Q: How can an antibody grip helices where greasy side chains lie among charged ones? The target is a DUF910 domain-containing protein from Lactobacillaceae, and the binder is an Fv.

Target: MKTLYDVQQLLKKFDIYVYVGKRLWDIEVMALELDHLHDAQVITHKEFIQAKLILNREHRVEEKNESRGSNLGKEINRN

Starting binder: VH: EVQLQQSGPELEKPGASVKISCKASGYDFTMFLMNWVKQSNGKSLEWIGNIYPGRGFTSYNQKFKGRATLTVDKSSSTAYMQLKSLTSEDSAVYYCARQRLVTGALDYWGQGTTLTVSS VL: DIQMTQSPASLSASVGETVTITCRASKNIANFLAWYQQKQGKSPQLLVYNANRLAEGVPSRFSGSGSGTQFSLKINSLQPEDFGSYYCQHGDSVTPTFGGGTKLEIK

Computed backbone of the complex, before any changes:
Amino acid sequence: MKTLYDVQQLLKKFDIYVYVGKRLWDIEVMALELDHLHDAQVITHKEFIQAKLILNREHRVEEKNESRGSNLGKEINRN
Amino acid sequence: EVQLQQSGPELEKPGASVKISCKASGYDFTMFLMNWVKQSNGKSLEWIGNIYPGRGFTSYNQKFKGRATLTVDKSSSTAYMQLKSLTSEDSAVYYCARQRLVTGALDYWGQGTTLTVSS
Amino acid sequence: DIQMTQSPASLSASVGETVTITCRASKNIANFLAWYQQKQGKSPQLLVYNANRLAEGVPSRFSGSGSGTQFSLKINSLQPEDFGSYYCQHGDSVTPTFGGGTKLEIK
Repeated sequence: MKTLYDVQQLLKKFDIYVYVGKRLWDIEVMALELDHLHDAQVITHKEFIQAKLILNREHRVEEKNESRGSNLGKEINRN
Repeated sequence: EVQLQQSGPELEKPGASVKISCKASGYDFTMFLMNWVKQSNGKSLEWIGNIYPGRGFTSYNQKFKGRATLTVDKSSSTAYMQLKSLTSEDSAVYYCARQRLVTGALDYWGQGTTLTVSS
Repeated sequence: DIQMTQSPASLSASVGETVTITCRASKNIANFLAWYQQKQGKSPQLLVYNANRLAEGVPSRFSGSGSGTQFSLKINSLQPEDFGSYYCQHGDSVTPTFGGGTKLEIK
């Protein structure tokens, strides 16, 4: 499991489709759904960690992209 | 500026219920989890539960399930925690805290609400 | 559920010293660990997220390290304002769990 698409396919196996309307928000809701699947014990801890790391990476990339897209003002640094 | 403003101190009797509010400002209230955390005697932090205002999802610590109820009012960006059947063990400081979804970090905290339950 | 074991429970140190607080997870949590500082009479404040990333406005004398199950918070050149309690937390949106805390007293 290496890409955001792979995480989407994992969620699809459980009939979970995340389309909030903005890529950053889609990643965030995917993380919430993934946490629920892990808590319900329907995915392994290994699958969970792999998918969470992908979402974390993609979230950071998307935060940088949105900061550049709003570069008429200062970059927004989120914790 | 992100701010979480909690309601004031509460004094209650055993068996009563209390409802604590947390008004959020400076961010999109629907895009972050709102958590509630109990702190007894200024020491241990104990997670009560959270709510995702955008979809209304809730999760509860099993210890509080059935006694705690988390709700939101999206129009006023306010989260609420109701706690029923109070005992002296519920005397504590209660915090609301905003949680980032991917990292899980609690990046902004309310000032705390002191609850005193006296017999 | 994932348990967080934090040590030491209390620690005394002098201004200018370097201290280290540790946190152990019962399962691999990758880098999904946060650290909080709570000064006396105040609410907790985020210091570190994702194990090693400083929150906005946190002085560079703080540093986080670790991954998997073992994590540390290091405070270089301790200042009087660093007095207080420190907590680790597993960053899970369904069942976040806290370490037991470390009370740091400045001599």

A: It must cover nonpolar surface without stranding buried charges. All structures and binding effects here are computed, not measured. H: and L: mark the binder's heavy and light chains, numbered sequentially; unprefixed residues are the target's. Each design is compared with the reference, the best so far.

Q: What do H:V102F and L:F32W do? H:Val102 touches Glu28, Asn56 and His59, and L:Phe32 lies against Lys52, Leu53 and Asn56.

A: The modelled interface deteriorates sharply, leaving no reliable pose. Both residues grow beside Asn56, so crowding is plausible.

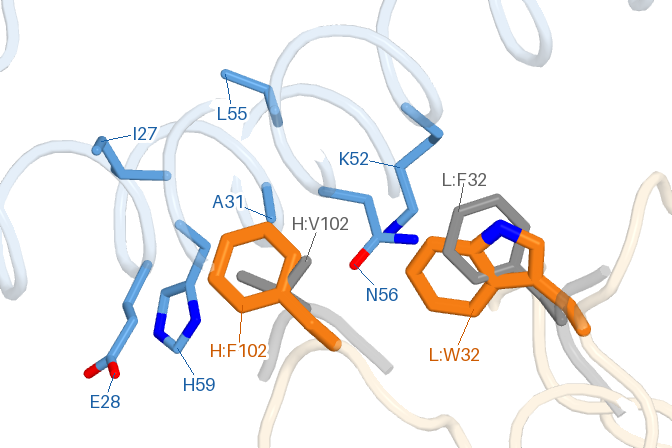
H:V102F and L:F32W near Glu28, Lys52 and Asn56, with old side chains gray, new ones orange and target residues blue. Dashes in these pictures mark polar contacts in a single prediction; the description keeps to bonds found in a majority of the models.

Q: And H:R55S with H:R100V? H:Arg55 pairs with Glu33; H:Arg100 pairs with Glu63 and touches Arg78 and Asn79.

A: The design comes out behind in the prediction. The serine loses contact and the valine only grazes Glu28, probably too little to replace the salt bridges.

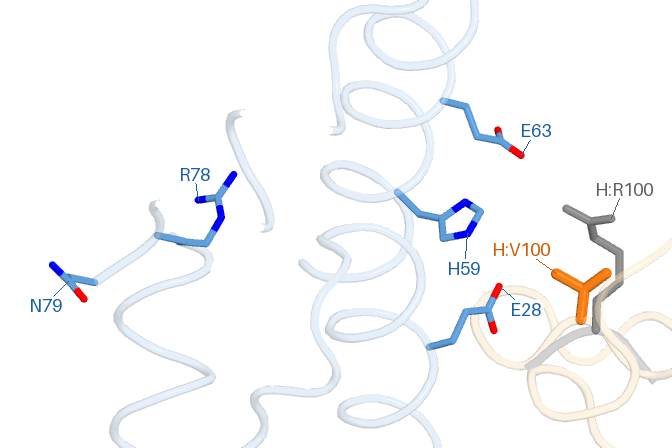
H:R100V with Glu28, Glu63, Arg78 and Asn79.

Q: What about L:Y49I, L:G91V, L:S93T and L:T95V? L:Tyr49 touches Asn79, L:Ser93 hydrogen-bonds to Asp35, and L:Gly91 and L:Thr95 brush Lys52 and Asp39, respectively.

A: The predicted effect is strongly negative, with no dependable pose. Added branching may distort CDR-L3, but no single substitution can be blamed.

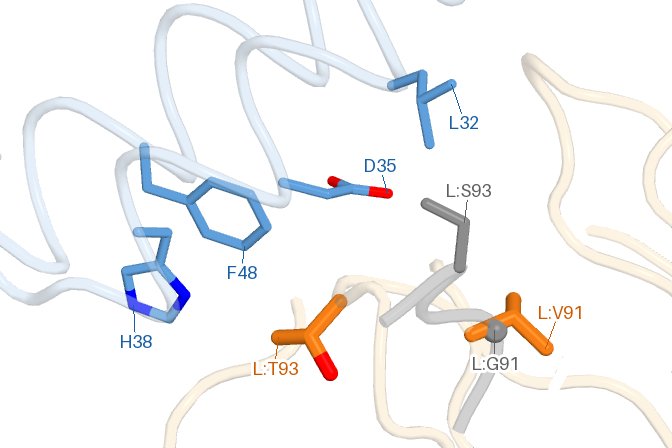
L:S93T and L:G91V overlaid on the reference pose near Leu32 and Asp35.

Q: L:Arg53 sits near the like-charged Arg60. What does L:R53I change?

A: The prediction is about level, so the reference stays. The isoleucine hardly reaches Arg60, and L:Asn50 gains a hydrogen bond to Asn56. The repulsion apparently costs little.

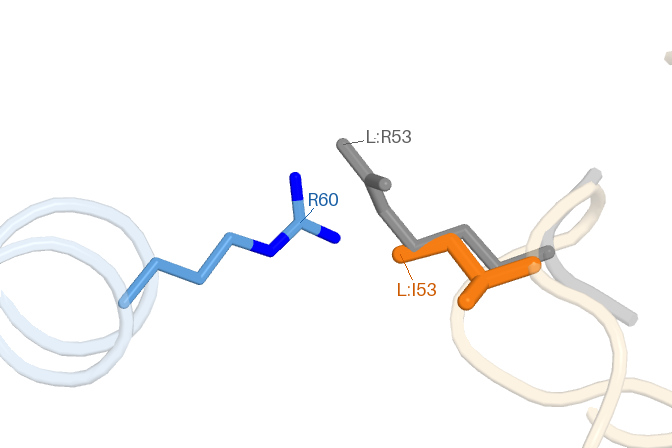
L:R53I beside Arg60.

Q: How about H:Y52F, H:G54Y, H:R55Y and H:L101I? H:Tyr52 touches Leu32, H:Gly54 has no lasting contact, H:Arg55 pairs with Glu33, and H:Leu101 meets Glu28 and Leu32.

A: The modelled interface improves, making this the reference. H:Phe52 and H:Tyr55 reach Val29, and H:Tyr54 covers Val20. H:Ile101 adds Ala31 and a backbone hydrogen bond to Glu28. Broader nonpolar burial probably outweighs the lost salt bridge, though the credit is shared.

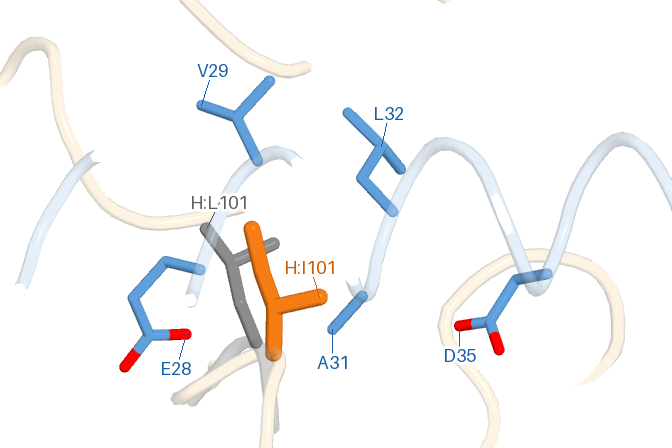
H:L101I among Glu28, Ala31 and Leu32.

Q: L:Asn31 only skims Leu53. What happens with L:N31I?

A: The predicted effect is positive, and the substitution is kept. Isoleucine rests against Leu53, and the H:Val102 backbone regains a hydrogen bond to Lys52. A hydrocarbon side chain likely suits that leucine better than an amide does.

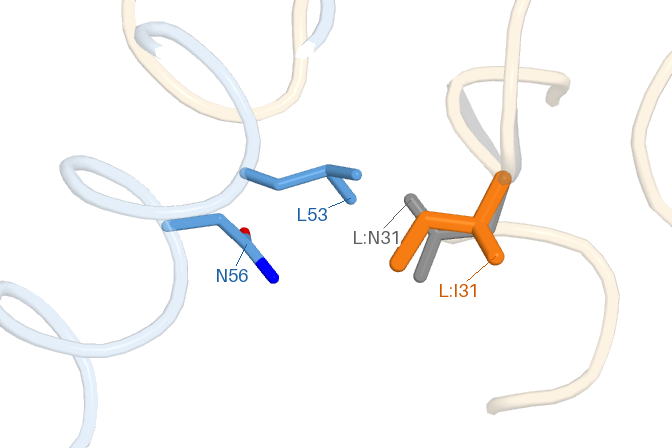
L:N31I beside Leu53 and Asn56.

Q: And H:F57L with H:S59K? H:Phe57 now grazes Leu32, Glu33 and His36, while H:Ser59 brushes His36.

A: The prediction barely moves, and neither is adopted here. The leucine settles against His36 and the lysine pairs with Asp39. An exposed salt bridge may only just repay the water it displaces.

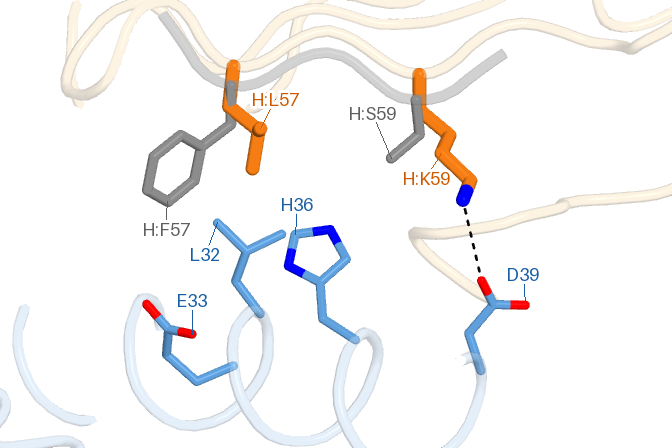
H:F57L and H:S59K near His36 and Asp39.

Q: What of H:F52D and H:Y54K, where H:Phe52 covers Val29 and Leu32, and H:Tyr54 covers Val20?

A: This design falls far behind in the prediction. The aspartate scarcely meets Leu32, the lysine finds no partner, and H:Tyr55 loses Val29. Charges seem poorly suited to this greasy patch.

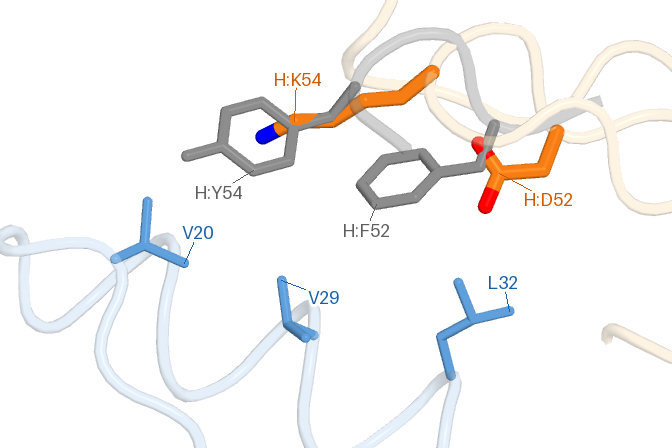
H:F52D and H:Y54K facing Val20, Val29 and Leu32.

Q: Consider H:Y54L, H:Y55R, H:I101L and L:D92N. The tyrosines touch Val20 and Val29, H:Ile101 spans Glu28, Ala31 and Leu32, and L:Asp92 lies near the like-charged Asp35.

A: The modelled interface holds roughly steady, so the reference stands. Packing on those valines and Ala31 goes, but H:Arg55 pairs with Glu33 and L:Asn92 makes a backbone hydrogen bond to Lys52. These gains and the removed repulsion may offset the losses.

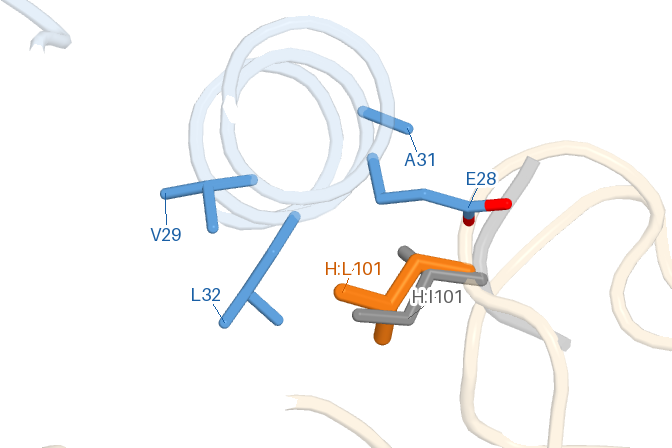
H:I101L near Glu28, Ala31 and Leu32.

Q: H:Leu33 and H:Phe52 both touch Leu32, the latter also Val29. How do H:L33S and H:F52V fare?

A: The predicted effect is negative. The serine loses contact, and the valine retains only Leu32. The shorter side chains probably leave the patch underfilled.

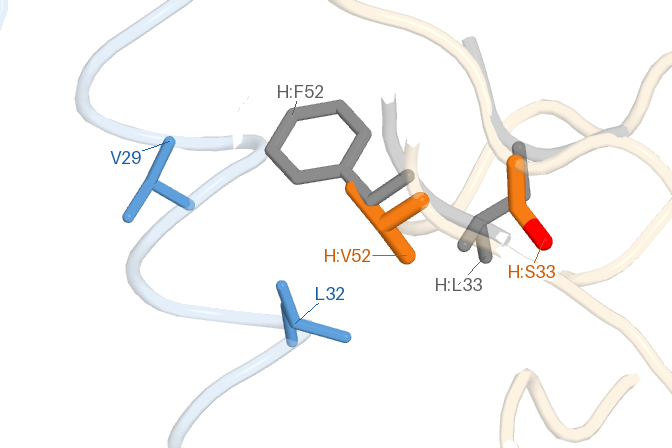
H:F52V and H:L33S beside Val29 and Leu32.

Q: What about H:I101Y, H:V102L, H:Y108Q and L:F32V? H:Ile101 and H:Val102 fit around Glu28 and Ala31, H:Tyr108 has no stable contact, and L:Phe32 covers Lys52, Leu53 and Asn56.

A: The modelled interface deteriorates greatly. H:Tyr101 reaches Val29 while CDR-H2 loses both Val29 and Val20. H:Leu102 meets Leu55, H:Gln108 stays clear, and L:Val32 merely brushes Asn56. A bulkier CDR-H3 may displace its neighbours while the light chain loses coverage.

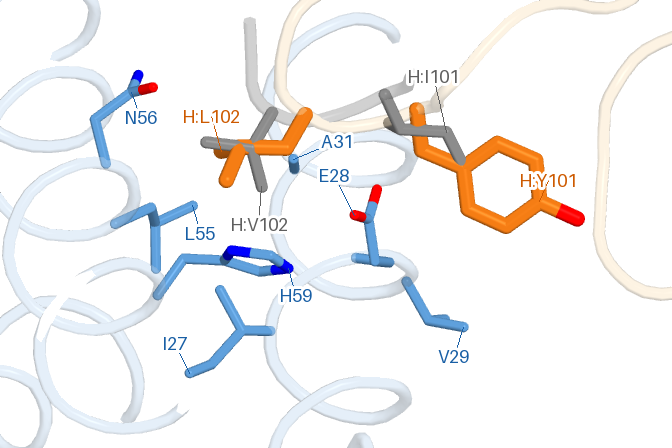
H:V102L and H:I101Y near Glu28, Val29 and Leu55.

Q: And H:Y54W with L:A30P? H:Tyr54 touches Val20, and L:Ala30 touches Ile49 and Leu53.

A: The design comes out far behind in the prediction. Tryptophan makes no lasting contact, proline keeps only Ile49, and L:Asn28 loses its backbone hydrogen bond to His45. Proline may bend CDR-L1, or the larger ring may not fit.

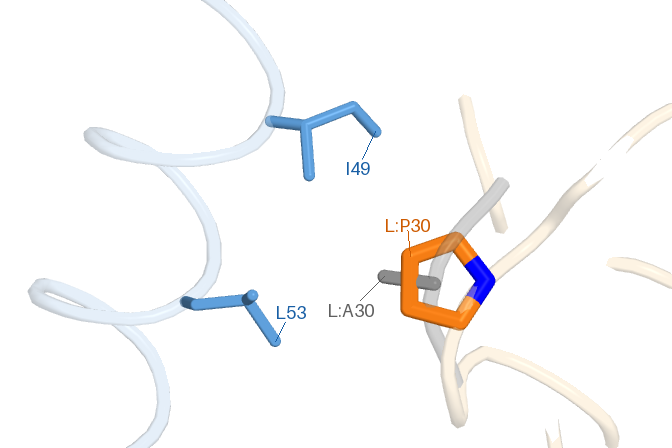
L:A30P beside Ile49 and Leu53.

Q: H:Asp28 lies against Trp25, and H:Phe57 still grazes Leu32, Glu33 and His36. What do H:D28T and H:F57L give?

A: The design comes out ahead in the prediction and becomes the reference. H:Thr28 hydrogen-bonds to the backbone of Asn79, which H:Tyr27 and H:Phe32 now touch too. H:Leu57 meets His36, while H:Arg100 loses Glu63. Since H:F57L brings no predicted gain alongside H:S59K, threonine may matter more, but neither is tested alone.

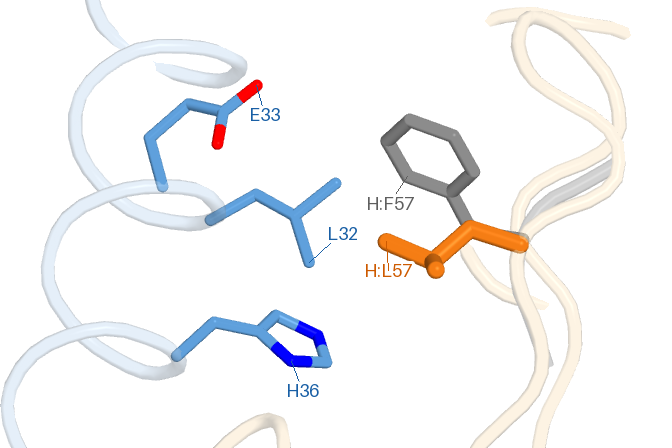
H:F57L near Leu32, Glu33 and His36.

Q: L:Ser93 hydrogen-bonds to Asp35 through both side chain and backbone. What does L:S93Y do?

A: The modelled interface deteriorates. The ring touches Leu32, Asp35 and His36, but the side-chain hydrogen bond disappears. H:Leu33 also loses Leu32 and L:Val94 loses His36, suggesting that tyrosine crowds out existing contacts.

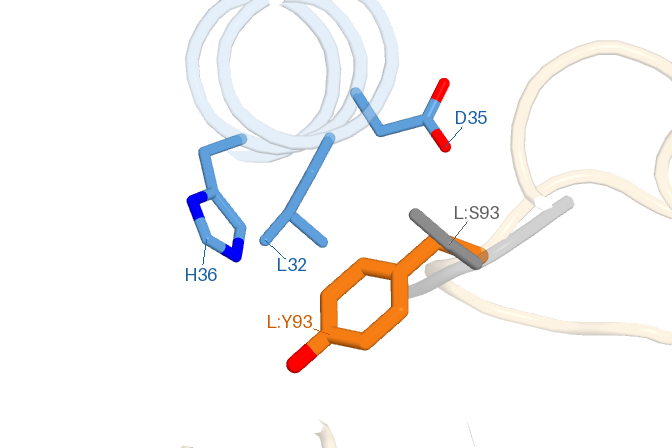
L:S93Y among Leu32, Asp35 and His36.

Q: How about H:Y54L, H:Y55R, H:R100V and H:I101G? The tyrosines cover Val20, Val29 and Leu32, with H:Tyr55 hydrogen-bonding to Glu33. H:Arg100 grazes Glu28, Arg78 and Asn79, and H:Ile101 spans Glu28, Ala31 and Leu32.

A: The predicted effect is heavily negative. H:Arg55 pairs with Glu33, but the leucine and valine make only glancing contact, glycine offers just backbone hydrogen bonds, and CDR-H1 loses contacts with Asn79. The same CDR-H2 pair is tolerated in an earlier design, which points tentatively to the trimmed CDR-H3.

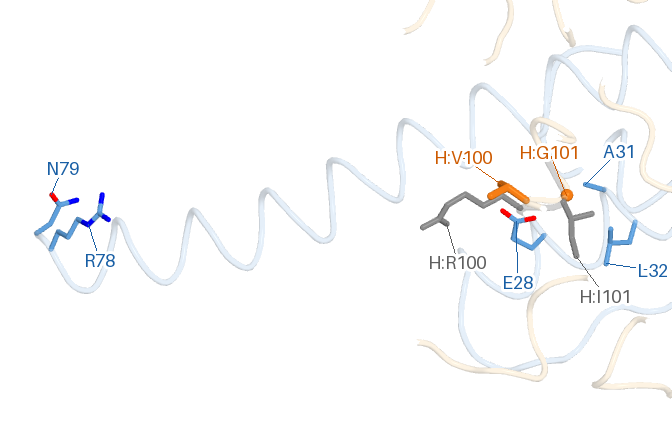
H:I101G and H:R100V near Glu28, Leu32 and Asn79.

Q: And H:I101A with L:N50Y? H:Ile101 has those same partners, and L:Asn50 hydrogen-bonds to Asn56.

A: The design lands far behind in the prediction. Alanine keeps Ala31 and Leu32 but stops packing against Glu28, and H:Tyr55 loses Leu32 and Glu33. L:Tyr50 lies against Asn56, still hydrogen-bonded. A cavity at H:101 or crowding at L:50 could be responsible.

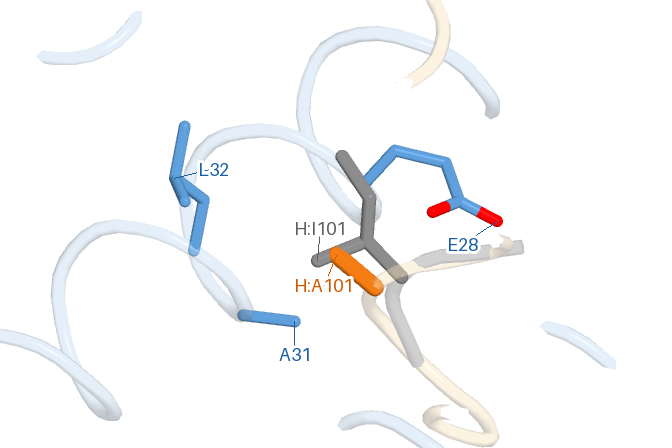
H:I101A beside Glu28, Ala31 and Leu32.

Q: What about H:R98I, L:I29Y, L:F32N and L:R53D? H:Arg98 hydrogen-bonds to Asn79, L:Ile29 skims Ile49, L:Phe32 covers Lys52, Leu53 and Asn56, and L:Arg53 faces Arg60.

A: The modelled interface deteriorates badly. L:Asp53 pairs with Arg60 and L:Tyr29 reaches Phe48, but L:Asn32 makes only faint contact, and H:Ile98, H:Tyr27 and H:Thr28 all miss Asn79. Those losses probably outweigh the gains.

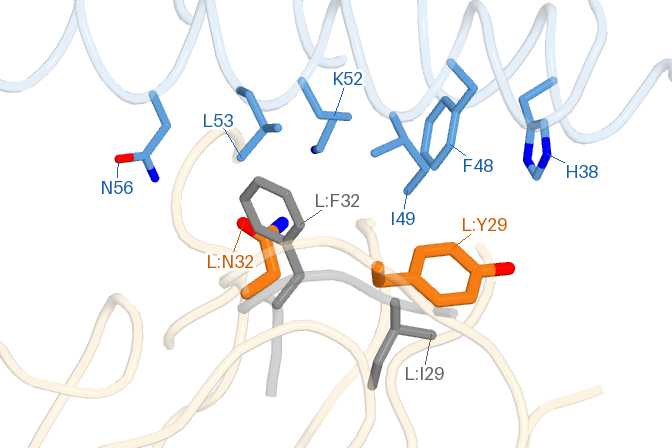
L:F32N and L:I29Y near Phe48, Lys52, Leu53 and Asn56.

Q: Which design is best overall?

A: The one carrying H:D28T, H:Y52F, H:G54Y, H:R55Y, H:F57L, H:L101I and L:N31I. It comes out far ahead of the start in the prediction, with a confidently modelled interface.

Final binder: VH: EVQLQQSGPELEKPGASVKISCKASGYTFTMFLMNWVKQSNGKSLEWIGNIFPYYGLTSYNQKFKGRATLTVDKSSSTAYMQLKSLTSEDSAVYYCARQRIVTGALDYWGQGTTLTVSS VL: DIQMTQSPASLSASVGETVTITCRASKNIAIFLAWYQQKQGKSPQLLVYNANRLAEGVPSRFSGSGSGTQFSLKINSLQPEDFGSYYCQHGDSVTPTFGGGTKLEIK

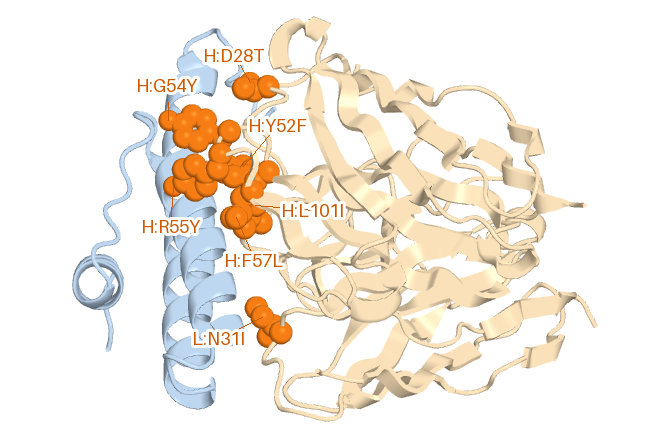
The final complex, with the target pale blue, the binder pale orange and side chains differing from the start as orange spheres.

Q: What does this target want from a binder?

A: The predictions favor closely fitted nonpolar contact. Val20, Val29 and Leu32 suit phenylalanine at H:52, leucine at H:33 and tyrosines at H:54 and H:55, though the tyrosines can be traded away with other changes. Around Glu28 and Ala31, medium aliphatic residues fit best: isoleucine or leucine at H:101 and valine at H:102. Leu53 favors isoleucine at L:31, the only gain traced to a single substitution, flanked by L:Ala30 and L:Phe32. The favored polar anchors are L:Ser93 at Asp35, and H:Thr28 and H:Arg98 at Asn79.

The predictions argue against charges facing the greasy patch, bulk at L:93, large size changes at H:101, enlarging H:102 and replacing L:Phe32, although most of that evidence comes from combined substitutions. Adding a peripheral salt bridge brings no clear predicted gain.